Interviewer: The surface this nanobody covers is a mostly helical face of chorismate mutase from Gemmatimonadota, with adjoining loops.

The target sequence is: MPEEEGEGAGDARRRLDDLRERIETLDDELIRLMGARREAVLEVGRLKRDLGLPVMDPAREARVVRRAAERARSQGVDEEMTRDVIWRIIASARETQEGERGWGPPDYPSRDTGSEDG

The starting nanobody is: QVQLQESGGGLVQAGSSLRLACAATGSIFRIEPMGWYRQAPGKQRGMVAIISRGGNTYYADSVKGRFTISRDNAKNTVYLQMNSLKPEDTATYYCHAVVGSPDPSSPDVTEYWGQGTQVTVSS

Structure prediction before any mutation:
């Protein structure tokens, strides 16, 4: 332990380290949830193809974003940041689903999973 | 009710540029994404570019690097700058907007489409 005058600083350091660990755990959960969401969205796309429905549905995507913004507001999370994040997550799933799949802009996957680690 | 009015189409030579504009008018509370789609004869309508209200952009691979979408939220207008035009860009270009309900707690939206503007690129 650093010394007496440092005890308050040592306690603050431990608290800081604990909070950083908690943030990392929360970030891991965010990533896990993003993955689970992606799996569900890909299954929706497969079902839409089987049913002959258009895979791209901007109106539904807008509804998802608006719902997320409302939930952010009720929880004290920044609405506009939430719209951007959710829209980005939605956009990342599109690249594998459309005949003009080339619309999957390069800003979707800033990094490919397989070939070259960027 | 919301109306979308496209402008800026025309007949140009390959390599030329055009700028499309689409103004949304009417009872508009909040426009979420806006975008451009195109349809050539005998083909399905396909996405060209989409821009979110926050400015995130998405492009078809076939236009990436040549086309730029932008929007002016104060004017409820979306633009498509089309550079280095090719004959395969020939199509009717449709504006699309998704308009949110005035109730901020409602997820409801309504889609609107423009009537289309013709872009023809000769070789």
């Amino acid at each position: 332990m650093p010394e007496e005058e440092g005890e308050g600083a040592g306690d603050a350091r431990r608290r800081l380290d604990d909070l950083r660990e908690r943030i990392e755990t929360l970030d891991d959960e965010l990533i896990r949830l993003m993955g689970a969401r992606r799996e569900a969205v890909l299954e929706v796309g497969r079902l839409k193809r089987d049913l002959g429905l258009p895979v791209m549905d901007p109106a539904r995507e807008a509804r998802v974003v608006r719902r997320a913004a409302e939930r952010a507001r009720s929880q004290g999370v920044d609405e506009e940041m939430t719209r951007d994040v959710i829209w980005r997550i939605i956009a990342s799933a599109r690249e594998t689903q459309e005949g003009e799949r080339g619309w999957g802009p390069p800003d979707y996957p800033s990094r490919d999973t397989g070939s070259e680690d960027g | 009710q919301v109306q979308l009015q496209e402008s800026g189409g025309g007949l140009v030579q390959a390599g030329s540029s055009l700028r499309l504009a689409c103004a949304a008018t009417g009872s508009i509370f909040r426009i979420e994404p806006m975008g451009w789609y195109r349809q050539a004869p005998g083909k399905q309508r396909g996405m060209v570019a989409i821009i979110s209200r926050g400015g995130n952009t998405y492009y078809a691979d076939s236009v990436k690097g040549r086309f730029t979408i932008s929007r002016d939220n104060a004017k409820n207008t979306v633009y498509l700058q089309m550079n280095s035009l090719k004959p395969e860009d020939t199509a009717t270009y449709y504006c699309h907007a998704v308009v949110g309900s005035p109730d901020p707690s409602s997820p409801d939206v309504t889609e609107y489409w423009g009537q289309g503007t013709q872009v023809t690129v000769s070789s």

Where does the design stand?

Designer: Its placement on the target is uncertain. Every structure and binding effect here comes from calculation, not experiment. Each step is compared with the template, meaning the best design so far, and residues are numbered sequentially along each chain, not by an antibody scheme.

Interviewer: What does Tyr58→Lys do in the binder's CDR2?

Designer: Predicted binding is unchanged, so tyrosine stays. Neither version has a reliable placement, which leaves no contacts to interpret.

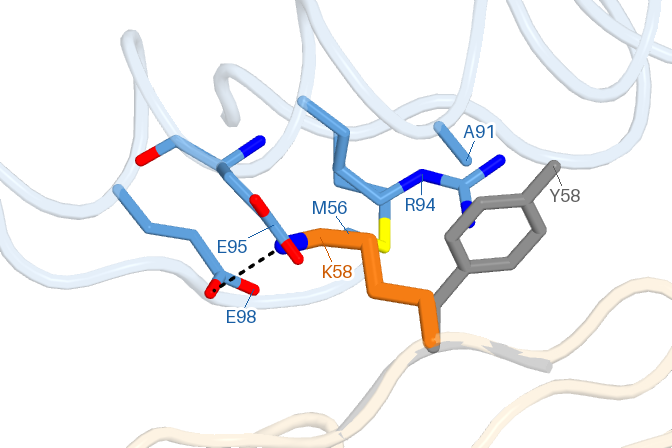
Tyr58→Lys, with the old binder laid onto the new pose, shows the old side chain in gray, the new in orange, and target residues including Arg94 and Glu95 in blue. Dashes in these pictures mark polar contacts in a single prediction; only those that persist from model to model count as bonds in the text.

Interviewer: And Ser106→Asp, in CDR3?

Designer: It is predicted to be neutral and is not kept. With the added negative charge, the binder's position remains unresolved.

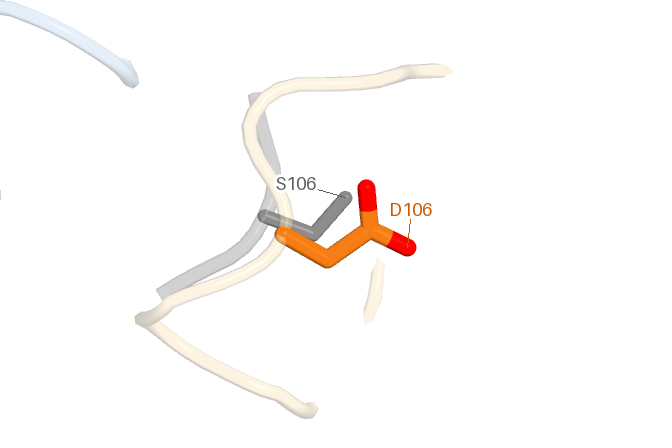
Ser106→Asp is shown with no target residue near enough to draw.

Interviewer: What about Asn56→Ile, in CDR2?

Designer: Predicted binding is stronger, and this becomes the template. The binder now has a credible pose, with its Ile56 resting against target Trp87 and Arg88. A branched hydrocarbon plausibly suits the tryptophan ring and the arginine's carbon chain better than a polar amide does.

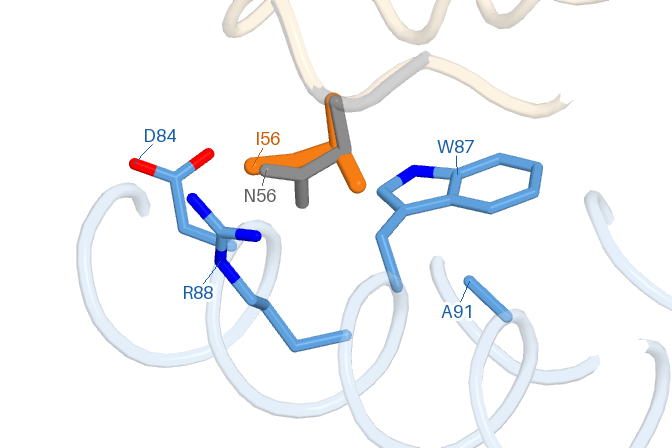
Asn56→Ile appears beside target Trp87 and Arg88, with the old binder laid onto the new pose.

Interviewer: How does Tyr58→Ile fare on that template?

Designer: Computed binding holds level, and tyrosine stays. The binder's ring lies against target Arg94 and Glu95, whereas isoleucine meets target Ala91, apparently an even trade.

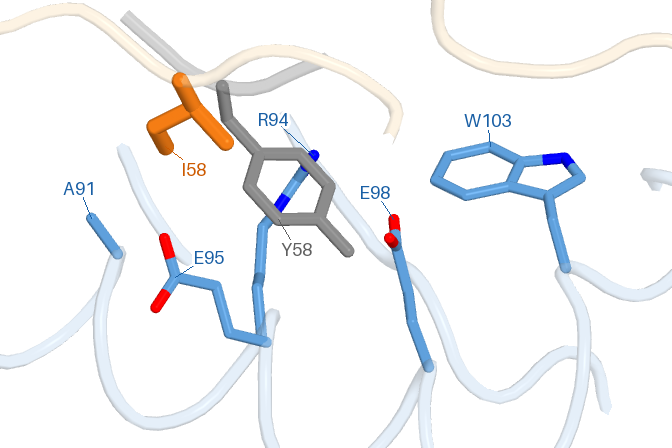
Tyr58→Ile is shown with target Ala91, Arg94 and Glu95.

Interviewer: And next door, Tyr59→Leu?

Designer: That is predicted to be neutral and is left out. Neither side chain holds a steady contact with the target. Elsewhere, binder Tyr58 gains packing with target Ala91, while binder Asp108 loses a backbone hydrogen bond to target Arg66.

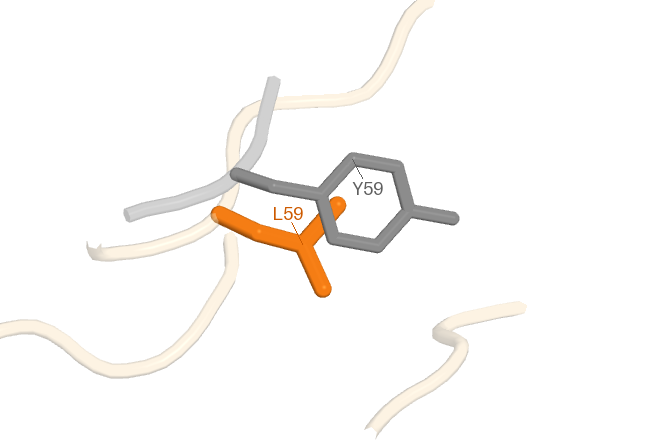
Tyr59→Leu is shown with no target residue in drawing range.

Interviewer: What happens with Ser101→Val, in CDR3?

Designer: Predicted binding is unchanged, so serine remains. Both residues make a backbone hydrogen bond to target Arg66, which may explain why the side chain matters little. A new contact between binder Pro107 and target Arg67 brings no evident benefit.

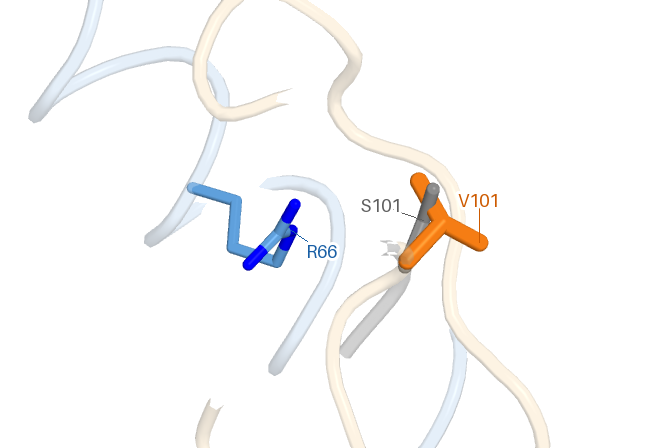
Ser101→Val appears beside target Arg66.

Interviewer: And Gly100→Glu, in the same loop?

Designer: Computed binding goes up sharply, making this the template. Glycine only grazes target Arg66, but glutamate lies against it and forms salt bridges with target Arg66 and Arg83. Placing a carboxylate between these positive groups is the likely source of the gain.

The pose also shifts. Binder Glu32 leaves target Arg66 to pack and hydrogen-bond with target Trp87. Target Arg66 also loses a backbone hydrogen bond with binder Ser106 and gains contact with binder Pro107.

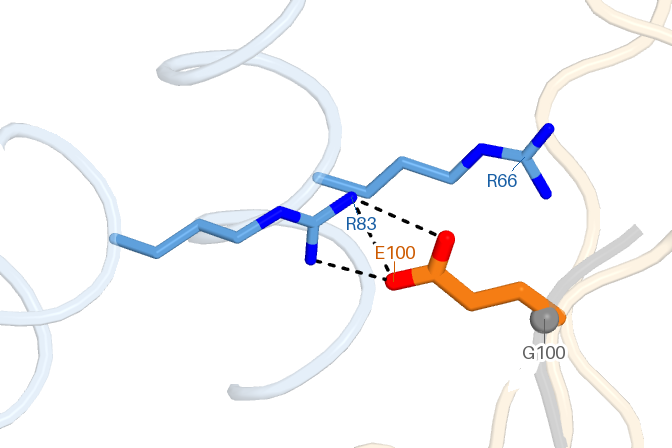
Gly100→Glu is shown with target Arg66 and Arg83, the old binder laid onto the new pose.

Interviewer: What does Gly54→Asp/Tyr58→Ile/Val98→Leu do across CDR2 and CDR3?

Designer: Predicted binding is much weaker, and the template stands. Binder Gly54 merely brushes target Asp84, whereas aspartate presses against it, bringing negative charge near target Glu80 and Asp84. Binder Ile58 adds contact with target Ala91, and binder Leu98 with target Pro58, but binder Glu100 loses its salt bridge to target Arg66. Charge repulsion may contribute, though this step isolates no single change.

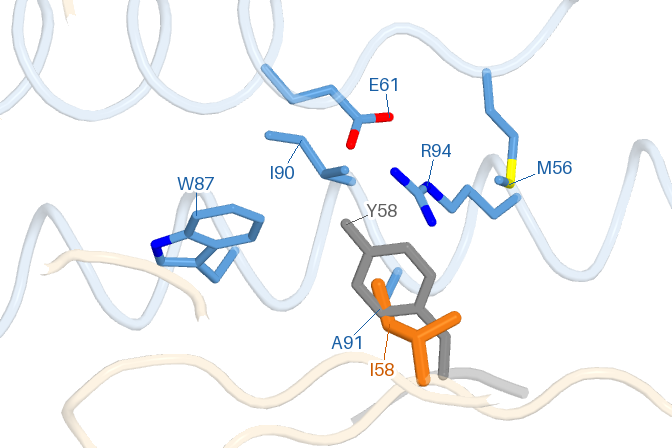
Tyr58→Ile appears among target residues including Trp87, Ala91 and Arg94.

Interviewer: How about Arg30→Pro/Pro33→Ile/Ser106→Arg, in CDR1 and CDR3?

Designer: The set is computed to be highly unfavorable and is dropped. Replacing binder Arg30 removes its salt bridge to target Glu80 and its packing with target Arg83. Binder Ile33 adds contact with target Pro58, while binder Arg106 scarcely reaches target Arg66. In the shifted pose, binder Arg53 pairs with target Glu80 instead, but binder Pro107 and Asp108 lose contacts with target Arg66. The cost could come from either loop.

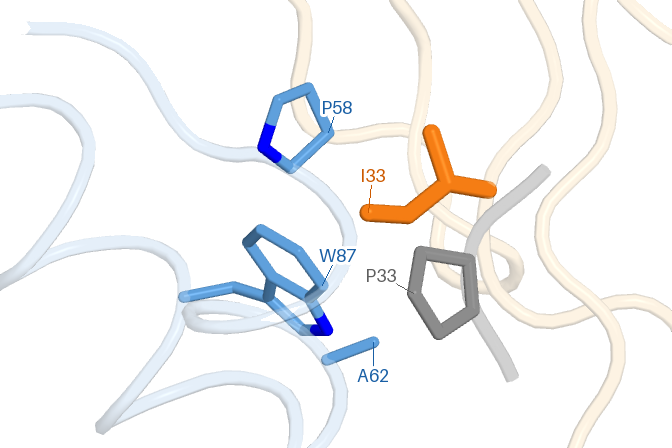
Pro33→Ile is shown with target Pro58, Ala62 and Trp87.

Interviewer: And Pro33→Val alone?

Designer: Predicted binding is about the same, so proline stays. It touches target Ala62 and Trp87, while valine, in a shifted pose, keeps only the tryptophan. The proline ring itself therefore seems dispensable.

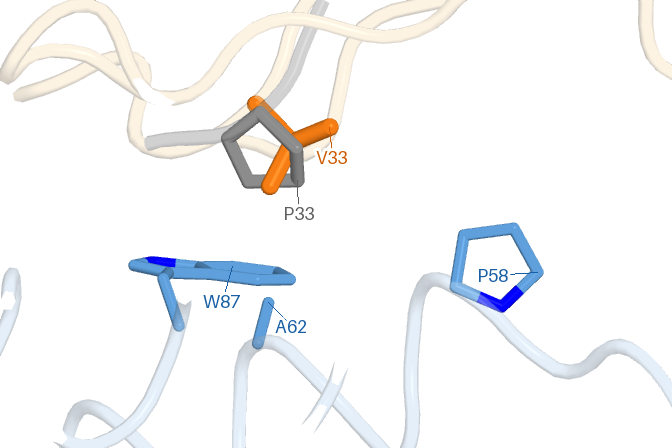
Pro33→Val appears beside target Pro58, Ala62 and Trp87.

Interviewer: What comes of Gly54→Gln/Pro104→Val/Asp108→Glu, in CDR2 and CDR3?

Designer: Computed binding goes down, and none is kept. Binder Gln54 hydrogen-bonds to target Glu80 and rests on target Asp84, while binder position 104 stays at the fringe of the interface. Binder Glu108 retains the backbone hydrogen bond to target Arg66 but lacks aspartate's salt bridge to target Arg63. The longer side chain may misplace the charge, although the other changes could also be responsible.

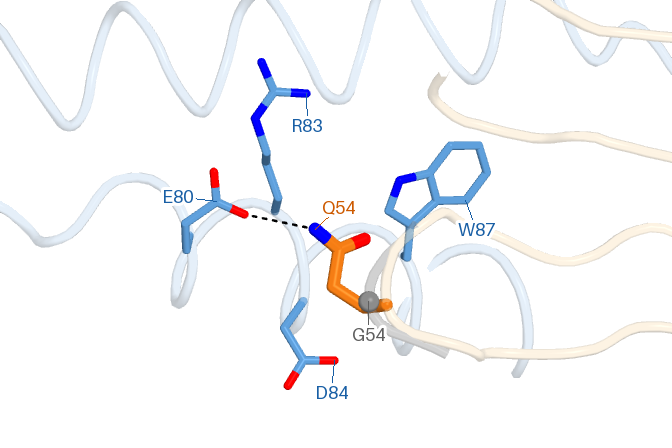
Gly54→Gln is shown with target Glu80, Arg83, Asp84 and Trp87.

Interviewer: And Tyr58→Ser/Pro104→Glu/Pro107→Asn, in those same loops?

Designer: Predicted binding is improved, and all three enter the template. Binder Ser58 keeps tyrosine's contact with target Arg94 and adds a hydrogen bond to it. Binder Asn107 lies against target Arg67, where proline meets target Arg66, and binder Glu104 only skims Arg66. In the binder's framework, Met47 gains contact with target Trp103. Polar side chains plausibly suit these arginines, but the credit belongs to the set.

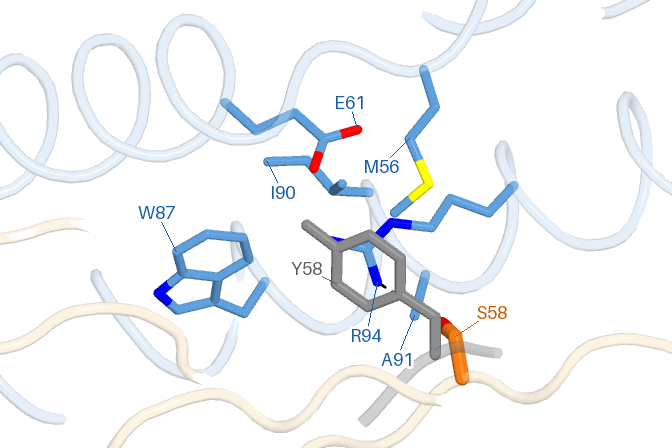
Tyr58→Ser appears among target residues including Met56, Ala91 and Arg94.

Interviewer: What does Glu32→His do in CDR1?

Designer: It is predicted to be strongly deleterious, so glutamate stays. Binder Glu32 has a salt bridge to target Arg83 and a hydrogen bond to target Trp87. Histidine touches both residues but makes neither bond, and nearby binder Arg30 loses its hold on target Glu80 and Arg83. Since this is a single change, it suggests that the site depends on the carboxylate and that filling the space is not enough.

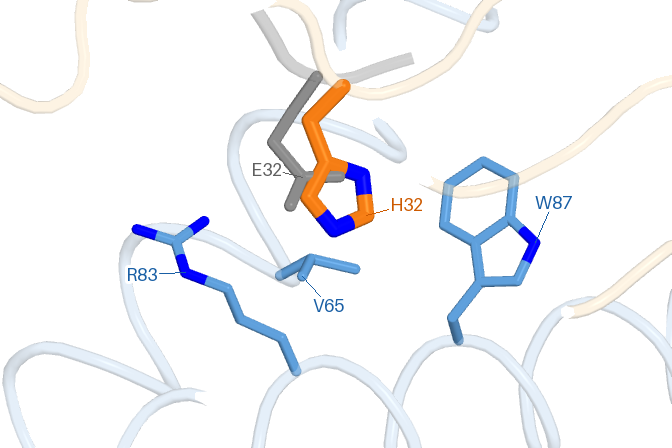
Glu32→His is shown with target Val65, Arg83 and Trp87.

Interviewer: How does Gly54→Ser/Glu100→Phe/Glu111→Gln fare?

Designer: Predicted binding is greatly reduced, and the set is discarded. Binder Phe100 lies against target Ala62 and Arg66 but cannot replace glutamate's salt bridges. Binder Arg30 also loses its pairing with target Glu80. Binder Ser54 gains a hydrogen bond to target Asp84, and binder Gln111 preserves contact with target Ala59. Losing the charge at binder position 100 is the likeliest cause, given the earlier Gly100→Glu step.

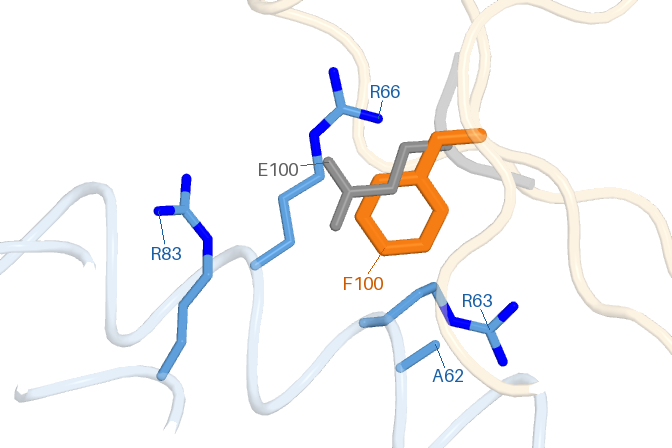
Glu100→Phe appears with target Ala62, Arg63, Arg66 and Arg83.

Interviewer: And Glu32→Arg/Gly54→Ile/Val98→Gln, one in each CDR?

Designer: Computed binding goes down steeply, and the template stands. The variant cannot be placed reliably, so only the old contacts offer clues. Binder Arg32 would bring positive charge toward target Arg83, and binder Gln98 would put an amide where valine meets the nonpolar target residues Pro58, Ala59 and Ala62. Either could hurt, as could the added bulk at binder position 54.

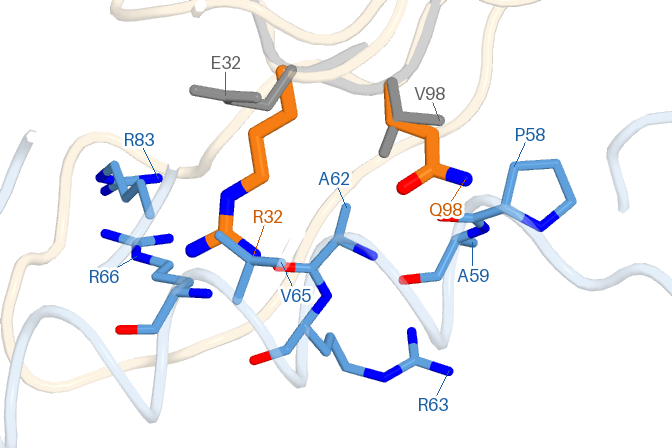
Glu32→Arg/Val98→Gln is laid onto the template's pose, near target Pro58, Ala59, Ala62 and Arg83.

Interviewer: What about Glu104→Asp, in CDR3?

Designer: It is predicted to be neutral, so glutamate remains. Where glutamate hardly reaches target Arg66, aspartate forms salt bridges with target Arg66 and Arg73. However, it also approaches the negative target Glu70, and binder Asn107 loses contact with target Arg67. These effects may cancel.

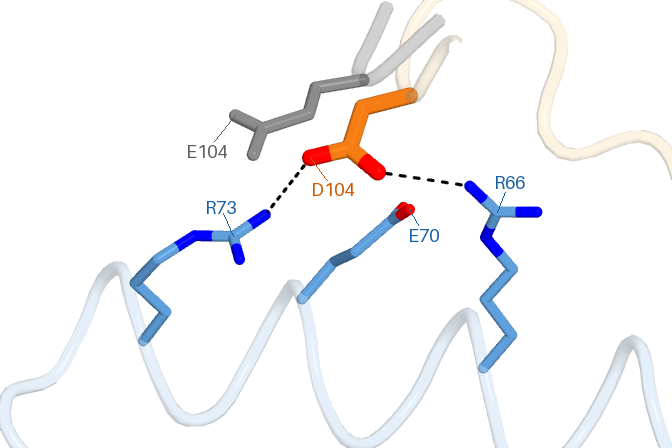
Glu104→Asp is shown with target Arg66, Glu70 and Arg73.

Interviewer: Which design comes out best overall?

Designer: The one carrying Asn56→Ile/Tyr58→Ser/Gly100→Glu/Pro104→Glu/Pro107→Asn. Its predicted binding is much stronger than the starting design's, and its interface is modelled with confidence.

Its sequence is: QVQLQESGGGLVQAGSSLRLACAATGSIFRIEPMGWYRQAPGKQRGMVAIISRGGITSYADSVKGRFTISRDNAKNTVYLQMNSLKPEDTATYYCHAVVESPDESSNDVTEYWGQGTQVTVSS

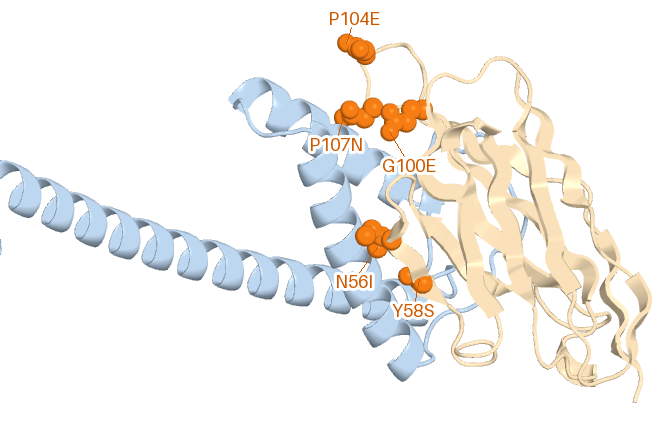
The whole final complex shows the target in pale blue, the binder in pale orange, and side chains that differ from the start as orange spheres.

Interviewer: So what does this target want from a binder?

Designer: The predictions chiefly favor well-placed carboxylates: binder Glu100 between target Arg66 and Arg83, and binder Glu32 at target Arg83 and Trp87. They also favor hydrophobic packing by binder Ile56 against target Trp87 and Arg88. Each has support from a single change.

With less direct evidence, they favor a positive binder Arg30 facing target Glu80 and a nonpolar binder Val98 over target Pro58, Ala59 and Ala62. The binder's polar Ser58 and Asn107, beside target Arg94 and Arg67 respectively, are supported only as a set with its Glu104.

The predictions argue against removing the charge at binder position 32 or 100. Binder Gly54 is safest left alone, since every set replacing it has weaker predicted binding, though it is never changed by itself. Negative charge is not favored everywhere: near target Glu80, Asp84 or Glu70, it risks repulsion that may offset any new contacts.